Researcher: The target is a ricin B-like lectin from the fungus Dichomitus squalens, and the binder is a nanobody.

The target sequence: MTTVASGVYFIKAFAALTVLTLLNGTMVQGDAKRDLTDPSVISQLWVVAQVNGTSLYTIENAQGGTFLDLLGGSNASATPVVGNSQSGSSVQQWSFMPTSANTTYTIVNSATNTVIDLLAGGTADGTAVNGWEYTGPTNTNQVWDLVRVGAAEFTRNK

The starting nanobody: EVQLVESGGGLVQPGGSLRLSCTTSTSWSHVRYVGWYRQAPGKQRELVASIRRSRLKIYADSMKGRFTISRDNARNTVFLEMNNLTTEDTAVYYCNAFVNPGGELDYNYWGQGTQVTVSS

Predicted structure:
């Protein structure tokens, strides 16, 4: 098991160099990484928080507070990754499996054992991001670099 | 037109504390984000701390535990409390705000900067 420090991250595709981006509070896609001074960057910032007493994590979008989820809780390949209201379900819990370089991760859904996949390794804005069957450590479409921005603190109940 | 008014910079001994203030001229409902950035001579501008309308606070890791960002909604003011300052904290500190006055666009405003100098 690996330990990722809780905090705020960009989640960057290792090969494509685009980042997970929440569109309109619901759809997750790959978009070009924005500068921290860009007002739209908040849709590309993810609060990664360890679930207390486990090696699992929630991944909450900073814009609207929705959690990384799989549409319908499906384990089928090509299942859209979405943002959803916090449910406490294992479908909103993820683990980080180190790759061979130990600097990047495959992101595994606790409920389905499928992984976050960037469709065809596309580099264009709007590239689909799906839950997909794990296809091995060399498939860079399933390899993500957690680029730390800092620590998160909320002033409301969690 | 939105104005940012910064205050609180100055000279302080190592281990000392300062509080920076950034006051916006518009209601908090129009301000989506207020951030503090700093720039030391010869270095790139870097994020120190930020706060959003959603009450999410973000701190650069090197400031965690030493700096606290907070807001006073009644005064449209964001504070940066800086404790246990070291010479490495010497920089010009800038307030940055993203404001949506009710349209489709966010407008990006920067303050003029306030100097913080930590020296013995």
């Amino acid at each position: 098991m690996t330990t990722v420090a809780s905090g705020v991250y960009f989640i960057k595709a290792f090969a494509a160099l685009t980042v997970l981006t929440l569109l309109n509070g619901t759809m997750v896609q790959g978009d070009a990484k924005r500068d921290l001074t860009d007002p739209s960057v908040i849709s590309q910032l993810w609060v990664v928080a360890q679930v207390n007493g486990t090696s699992l994590y929630t991944i909450e979008n900073a814009q609207g507070g929705t959690f990384l989820d799989l549409l319908g809780g499906s384990n089928a390949s090509a299942t859209p990754v979405v943002g959803n209201s916090q449910s406490g379900s294992s479908v909103q819990q993820w683990s980080f499996m180190p790759t061979s370089a130990n600097t990047t991760y495959t992101i595994v859904n606790s409920a389905t054992n499928t992984v976050i996949d960037l469709l065809a390794g596309g580099t264009a804005d709007g590239t689909a991001v799906n839950g997909w069957e794990y296809t091995g450590p060399t498939n860079t479409n399933q390899v993500w670099d957690l680029v730390r921005v800092g620590a998160a603190e909320f002033t409301r109940n969690k | 037109e939105v104005q940012l008014v910064e205050s609180g910079g100055g000279l302080v001994q190592p281990g000392g504390s300062l509080r920076l203030s950034c006051t916006t001229s518009t209601s908090w409902s129009h301000v989506r984000y207020v951030g503090w950035y700093r720039q030391a001579p010869g270095k790139q501008r870097e994020l120190v701390a930020s706060i959003r309308r959603s009450r999410l606070k973000i701190y650069a890791d090197s400031m965690k535990g030493r700096f606290t960002i907070s807001r006073d909604n009644a005064r449209n003011t964001v504070f940066l409390e800086m404790n246990n300052l070291t010479t490495e904290d010497t920089a010009v500190y800038y307030c940055n705000a993203f404001v949506n006055p009710g349209g489709e666009l966010d407008y990006n405003y920067w303050g003029q900067g306030t100097q913080v100098t930590v020296s013995s």

Where do they meet?

Modeller: At a strand near the target's C-terminus and a neighboring patch with a short helix. In and just after CDR2, binder Lys57 and Tyr59 form backbone hydrogen bonds with target Glu153 and Ala151, and binder Asp61 forms a salt bridge with target Arg148. Binder Phe98, in CDR3, lies against target Thr37, Asp38 and Pro39. All structures and binding changes here come from computational prediction, not from laboratory measurement.

Researcher: With the starting design as the reference, what happens on mutating isoleucine 58 to tyrosine in CDR2?

Modeller: Predicted affinity falls sharply. Binder Ile58 rests against target Val8, and a large ring with a polar hydroxyl may fit that nonpolar spot poorly. The variant has no reliable pose to confirm this.

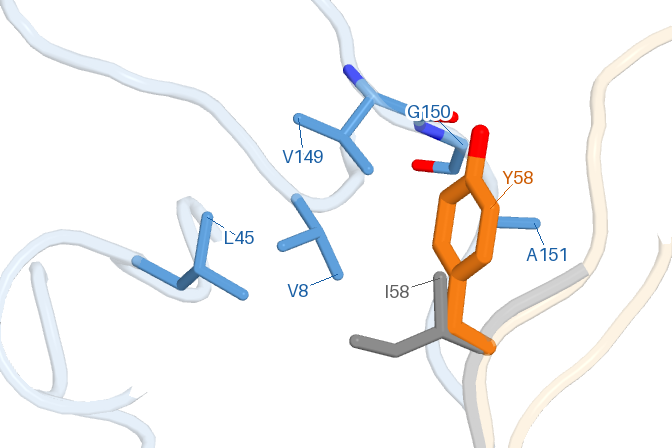
Isoleucine 58 to tyrosine, overlaid on the reference pose, with the old side chain gray, the new one orange and target residues including Val8, Leu45 and Val149 blue. In every panel, a dashed line is a polar contact in that particular model; the discussion ignores those that don't recur across predictions.

Researcher: What about tyrosine 33 to isoleucine in CDR1, with leucine 56 to phenylalanine, isoleucine 58 to asparagine and tyrosine 59 to leucine in CDR2?

Modeller: That variant is predicted to bind far worse, and its placement is uncertain. In the reference, binder Tyr33 only grazes target Leu36, while binder Leu56 sits against target Val47, Ala62 and Phe154. A polar asparagine beside target Val8 could be costly, but no single mutation can be blamed.

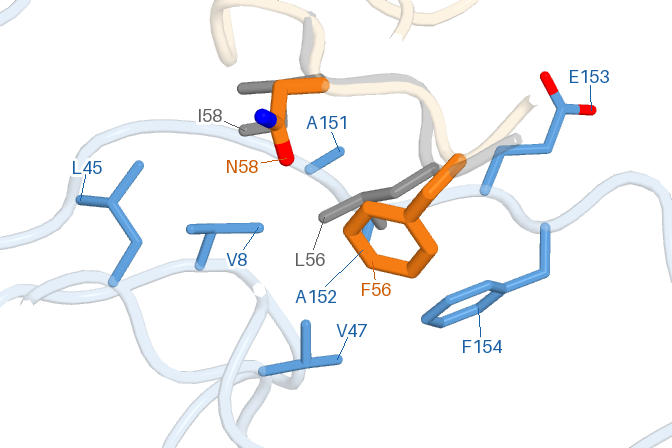
Leucine 56 to phenylalanine and isoleucine 58 to asparagine, overlaid on the reference pose near target Val8, Val47 and Phe154.

Researcher: And lysine 57 to asparagine, also in CDR2?

Modeller: Predicted affinity is essentially unchanged, so Lys57 stays. Binder Asn57 keeps the backbone pairing with target Glu153 and trades packing for another hydrogen bond to it, while binder Arg55 gains bonds to target Thr155. The backbone seems to matter more here than the side chain.

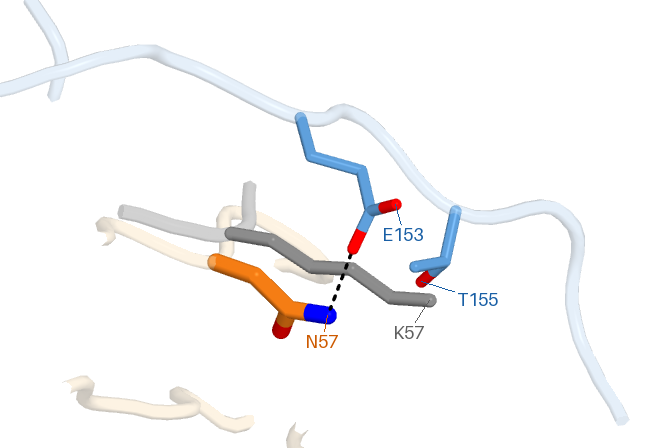
Lysine 57 to asparagine, beside target Glu153 and Thr155.

Researcher: How does arginine 32 to leucine, in CDR1, fare?

Modeller: It outperforms the starting design in silico and becomes the reference. Neither side chain holds a steady contact with the target. Elsewhere, binder Tyr37 gains a hydrogen bond to the backbone of target Leu36, and binder Arg55 bonds to target Thr155. The effect looks indirect, and the contacts don't fully explain it, since those Arg55 bonds also appear with Asn57 to no benefit.

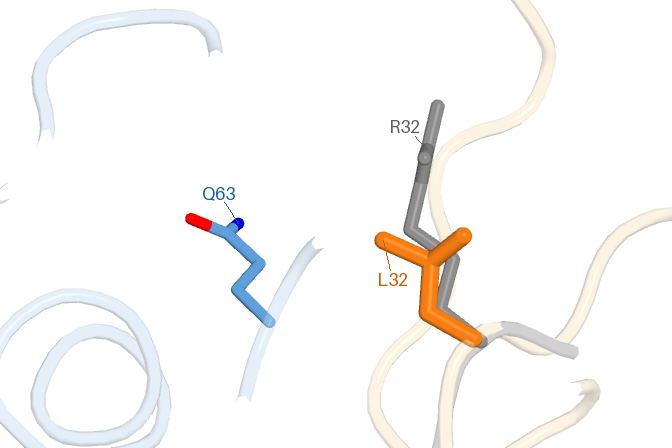
Arginine 32 to leucine, with the earlier binder overlaid on the new pose and target Gln63 drawn.

Researcher: What does isoleucine 58 to leucine do on that background?

Modeller: It is computed to be strongly unfavorable. No dependable pose emerges to show what becomes of the contact with target Val8. The two side chains share their size and nonpolar character, so the difference in branching probably matters in this setting.

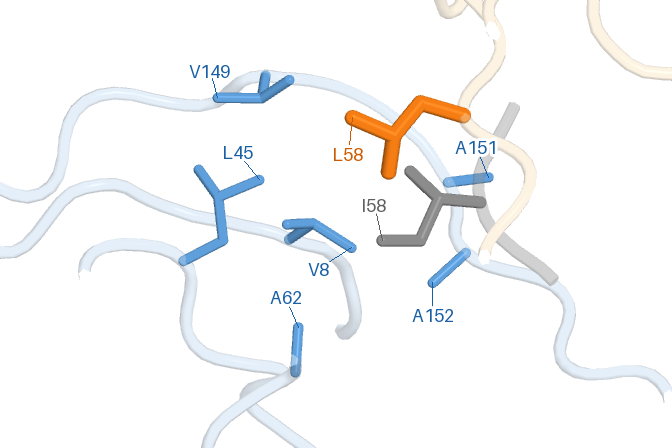
Isoleucine 58 to leucine, among target Val8, Leu45, Ala62 and Val149.

Researcher: And arginine 55 to lysine, in CDR2?

Modeller: Predicted affinity falls. Binder Arg55 lies against target Thr155 and bonds to it through the backbone, whereas Lys55 merely brushes target Glu153, Phe154 and Asn157. Binder Phe98 also loses touch with target Ile42. Keeping the positive charge is apparently not enough to hold the loop in place.

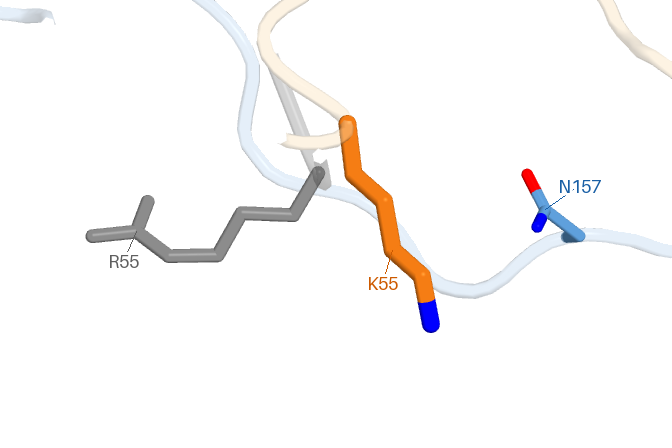
Arginine 55 to lysine, with the earlier binder overlaid on the new pose near target Asn157.

Researcher: Suppose a variant combines tyrosine 33 to proline, arginine 55 to leucine, lysine 57 to glutamate and phenylalanine 98 to leucine.

Modeller: It underperforms the reference in silico. Binder positions 33 and 98 lose their rings and their contact with target Ile42, while Leu55 and Glu57 preserve the backbone pairing. Binder Glu57 gains a salt bridge to target Lys158 but sits near the like charge of target Glu153. Lost packing and repulsion may both contribute, though they can't be separated.

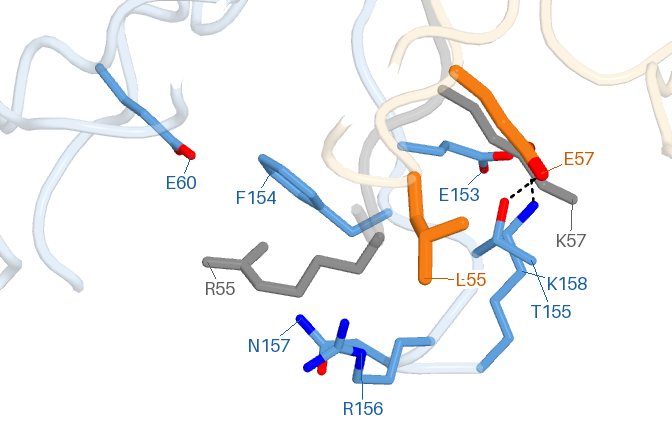
Lysine 57 to glutamate and arginine 55 to leucine, alongside target Glu153, Thr155, Arg156 and Lys158.

Researcher: What about tyrosine 33 to leucine, arginine 55 to tyrosine, isoleucine 58 to phenylalanine and tyrosine 59 to aspartate?

Modeller: Predicted affinity falls steeply, leaving no trustworthy pose. Binder Phe58 might crowd target Val8, and binder Asp59 would put a negative charge where a ring lay against target Glu153. Both explanations are conjecture.

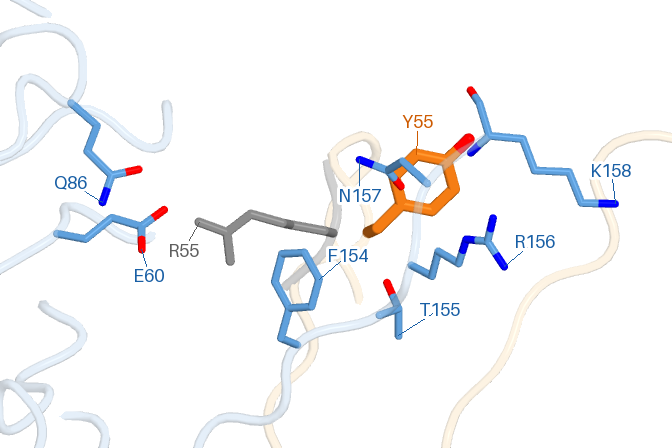
Arginine 55 to tyrosine, overlaid on the reference pose near target Glu60, Phe154 and Thr155.

Researcher: And tyrosine 33 to glycine, arginine 52 to glycine, leucine 56 to isoleucine and tyrosine 59 to tryptophan?

Modeller: This variant is predicted to bind much worse and can't be placed with confidence. In the reference, binder Tyr33 touches target Ile42, and binder Arg52, in CDR2, forms a salt bridge with target Glu60. Glycine removes both side chains and may loosen the loops, though the other mutations could matter too.

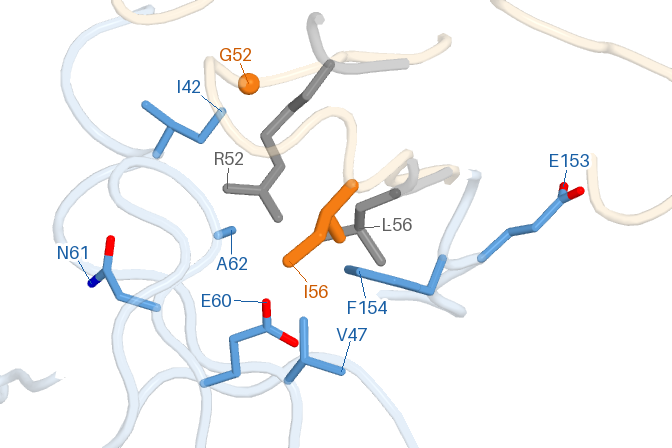
Leucine 56 to isoleucine and arginine 52 to glycine, with target Ile42, Val47, Glu60 and Ala62.

Researcher: In CDR3, what comes of asparagine 108 to leucine?

Modeller: The mutation is computed to be unfavorable. Binder Asn108 leans on target Pro39, while Leu108 meets target Thr37 instead. Other contacts disappear, including the salt bridge from binder Arg52 and the packing of binder Phe98 against target Ile42. The nonpolar replacement may nudge the whole nanobody out of position.

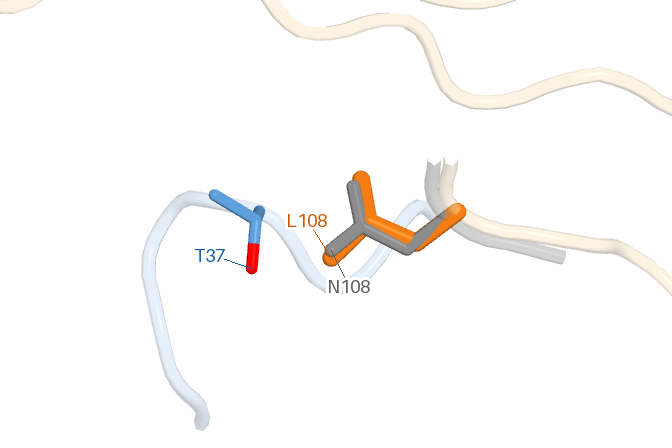
Asparagine 108 to leucine, with the earlier binder overlaid on the new pose beside target Thr37.

Researcher: How about tyrosine 33 to arginine, serine 54 to asparagine, lysine 57 to glutamine and tyrosine 59 to histidine?

Modeller: It underperforms by a wide margin in silico, with no reliable pose. Binder Ser54 has no lasting contact to lose, but the tyrosines cover target Ile42 and Glu153. Replacing them with more polar side chains is a plausible cause, though not an isolated one.

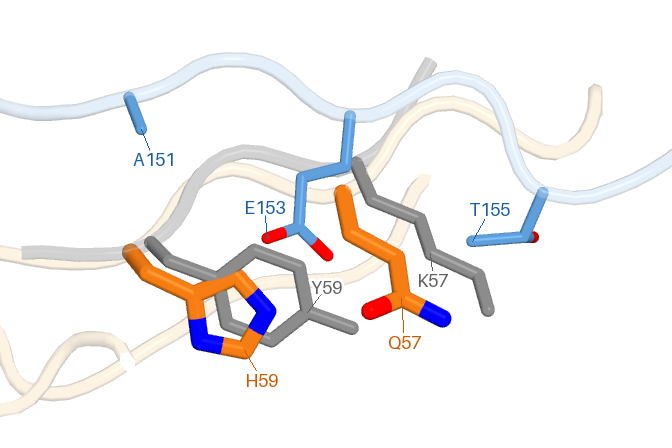
Lysine 57 to glutamine and tyrosine 59 to histidine, opposite target Ala151, Glu153 and Thr155.

Researcher: And serine 54 to threonine, isoleucine 58 to threonine, phenylalanine 98 to glutamine and asparagine 108 to aspartate?

Modeller: Together they are computed to be highly unfavorable, and the new contacts are uncertain. Binder positions 58, 98 and 108 all become more polar where they faced target Val8, Pro39 or Ile42. Those nonpolar side chains would offer little to repay the cost of shedding water.

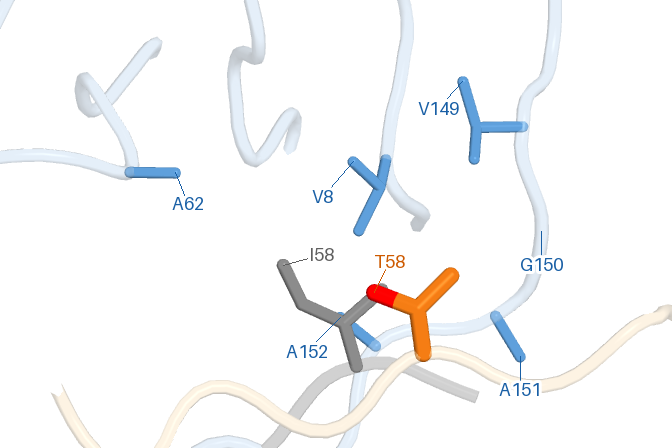
Isoleucine 58 to threonine, near target Val8, Val149 and Gly150.

Researcher: What happens with arginine 52 to tyrosine?

Modeller: Predicted affinity rises sharply, and this variant becomes the reference. Binder Arg52 had its salt bridge and hydrogen bonds to the backbone of target Asn61, Ala62 and Gln63. Binder Tyr52 gives these up and settles against target Ile42 as the pose shifts. Binder Ser54 now bonds to the backbone of target Ala62, and binder Ile58 reaches target Gly150, although binder Tyr37 loses its bond to target Leu36. An aromatic ring probably suits the nonpolar helix better than a charge that is costly to bury.

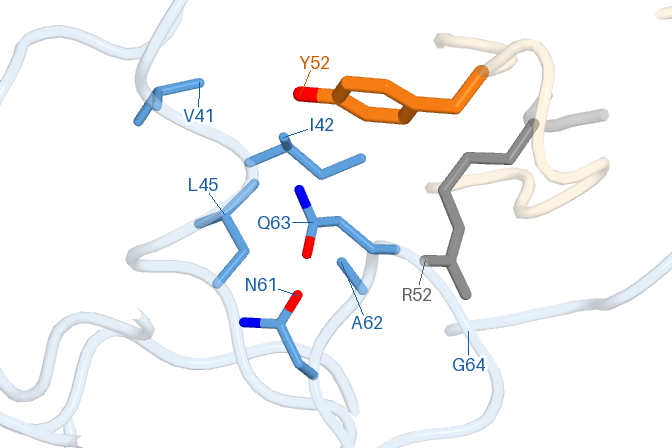
Arginine 52 to tyrosine, among target Val41, Ile42, Leu45 and Ala62.

Researcher: What about arginine 53 to phenylalanine, leucine 56 to phenylalanine and isoleucine 58 to leucine in CDR2, with proline 101 to phenylalanine in CDR3?

Modeller: The variant is predicted to bind better, so all four mutations enter the reference. Binder Phe53 covers target Pro39 and Ile42, where arginine made no steady contact. Binder Phe56 keeps leucine's partners and adds target Val8 and Ile42. Binder Leu58 touches target Val8, Val149 and Gly150, just as isoleucine did, and position 101 stays out of steady contact.

Broader nonpolar packing may explain the gain, but the credit belongs to the set. Leu58 alone was strongly unfavorable in the earlier prediction, so its acceptance here probably depends on the shifted pose or its new neighbors.

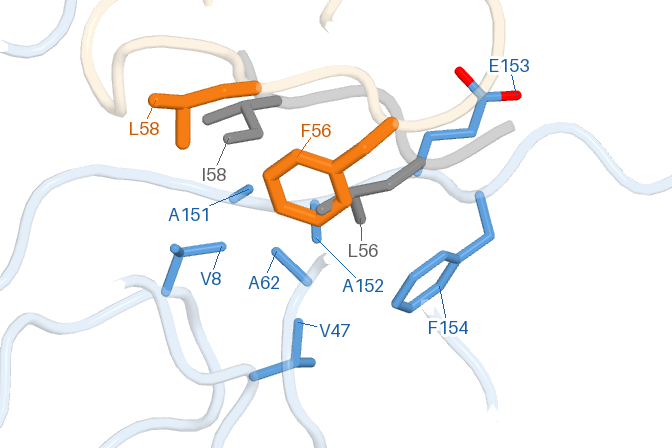
Leucine 56 to phenylalanine and isoleucine 58 to leucine, with target Val8, Val47, Ala62 and Phe154.

Researcher: And changing phenylalanine 56 to leucine again, by itself?

Modeller: Predicted affinity falls, so Phe56 stays. Binder Leu56 still touches target Ile42, Ala152 and Phe154 but no longer reaches Val8, Val47 or Ala62. This isolates a contribution from the ring in this background, probably because it fills the hydrophobic hollow more completely.

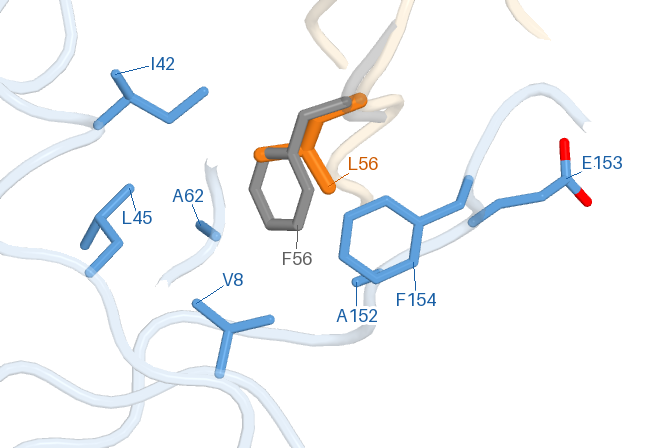
Phenylalanine 56 to leucine, among target Val8, Ile42, Ala152 and Phe154.

Researcher: What does histidine 30 to threonine do in CDR1?

Modeller: Predicted binding is about the same, and the reference keeps His30. Neither side chain engages the target consistently, which fits the lack of change.

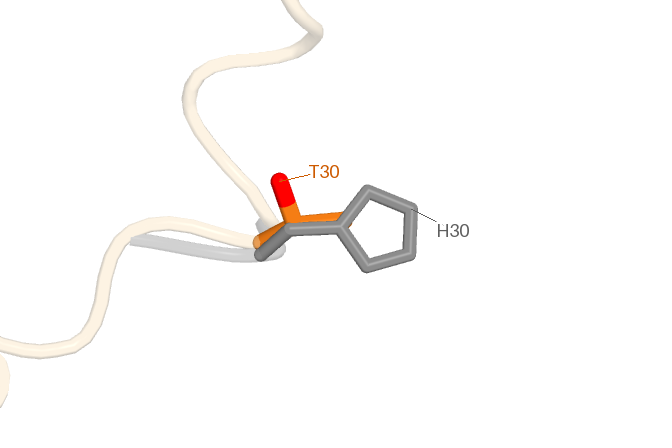
Histidine 30 to threonine, with no target residue near enough to be drawn.

Researcher: Which design is best overall?

Modeller: The one carrying Leu32, Tyr52, Phe53, Phe56, Leu58 and Phe101. It is predicted to bind far better than the starting nanobody, with a confidently modelled interface.

Its sequence: EVQLVESGGGLVQPGGSLRLSCTTSTSWSHVLYVGWYRQAPGKQRELVASIYFSRFKLYADSMKGRFTISRDNARNTVFLEMNNLTTEDTAVYYCNAFVNFGGELDYNYWGQGTQVTVSS

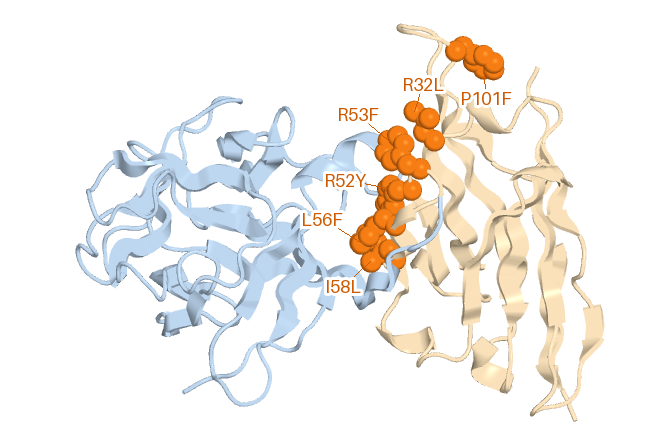
The whole final complex, with the target pale blue, the binder pale orange and side chains that differ from the start as orange spheres.

Researcher: So what does this target want from a binder?

Modeller: The predictions favor backbone pairing along the target's strand, with aromatic packing beside it. Binder positions 55, 57 and 59 pair with target Thr155, Glu153 and Ala151, and binder Asp61 complements target Arg148. Position 57 accepts lysine or asparagine.

The clearest side-chain preferences are for binder Tyr52, which ends up against target Pro39, Val41, Ile42 and Leu45 and bonds to the backbone of target Leu36, and for binder Phe56, in the hollow lined by target Val8, Val47 and Phe154. Binder Leu32, Tyr33, Phe53 and Phe98 gather around target Pro39, though the worth of each contact is less certain. Binder position 58 appears to need an aliphatic side chain whose shape suits its surroundings.

The predictions argue against tyrosine at binder position 58, lysine at 55 and leucine at 108. More tentatively, since those mutations come only in groups, they also discourage polar residues at 58 and replacing Tyr33, Tyr59 or Phe98.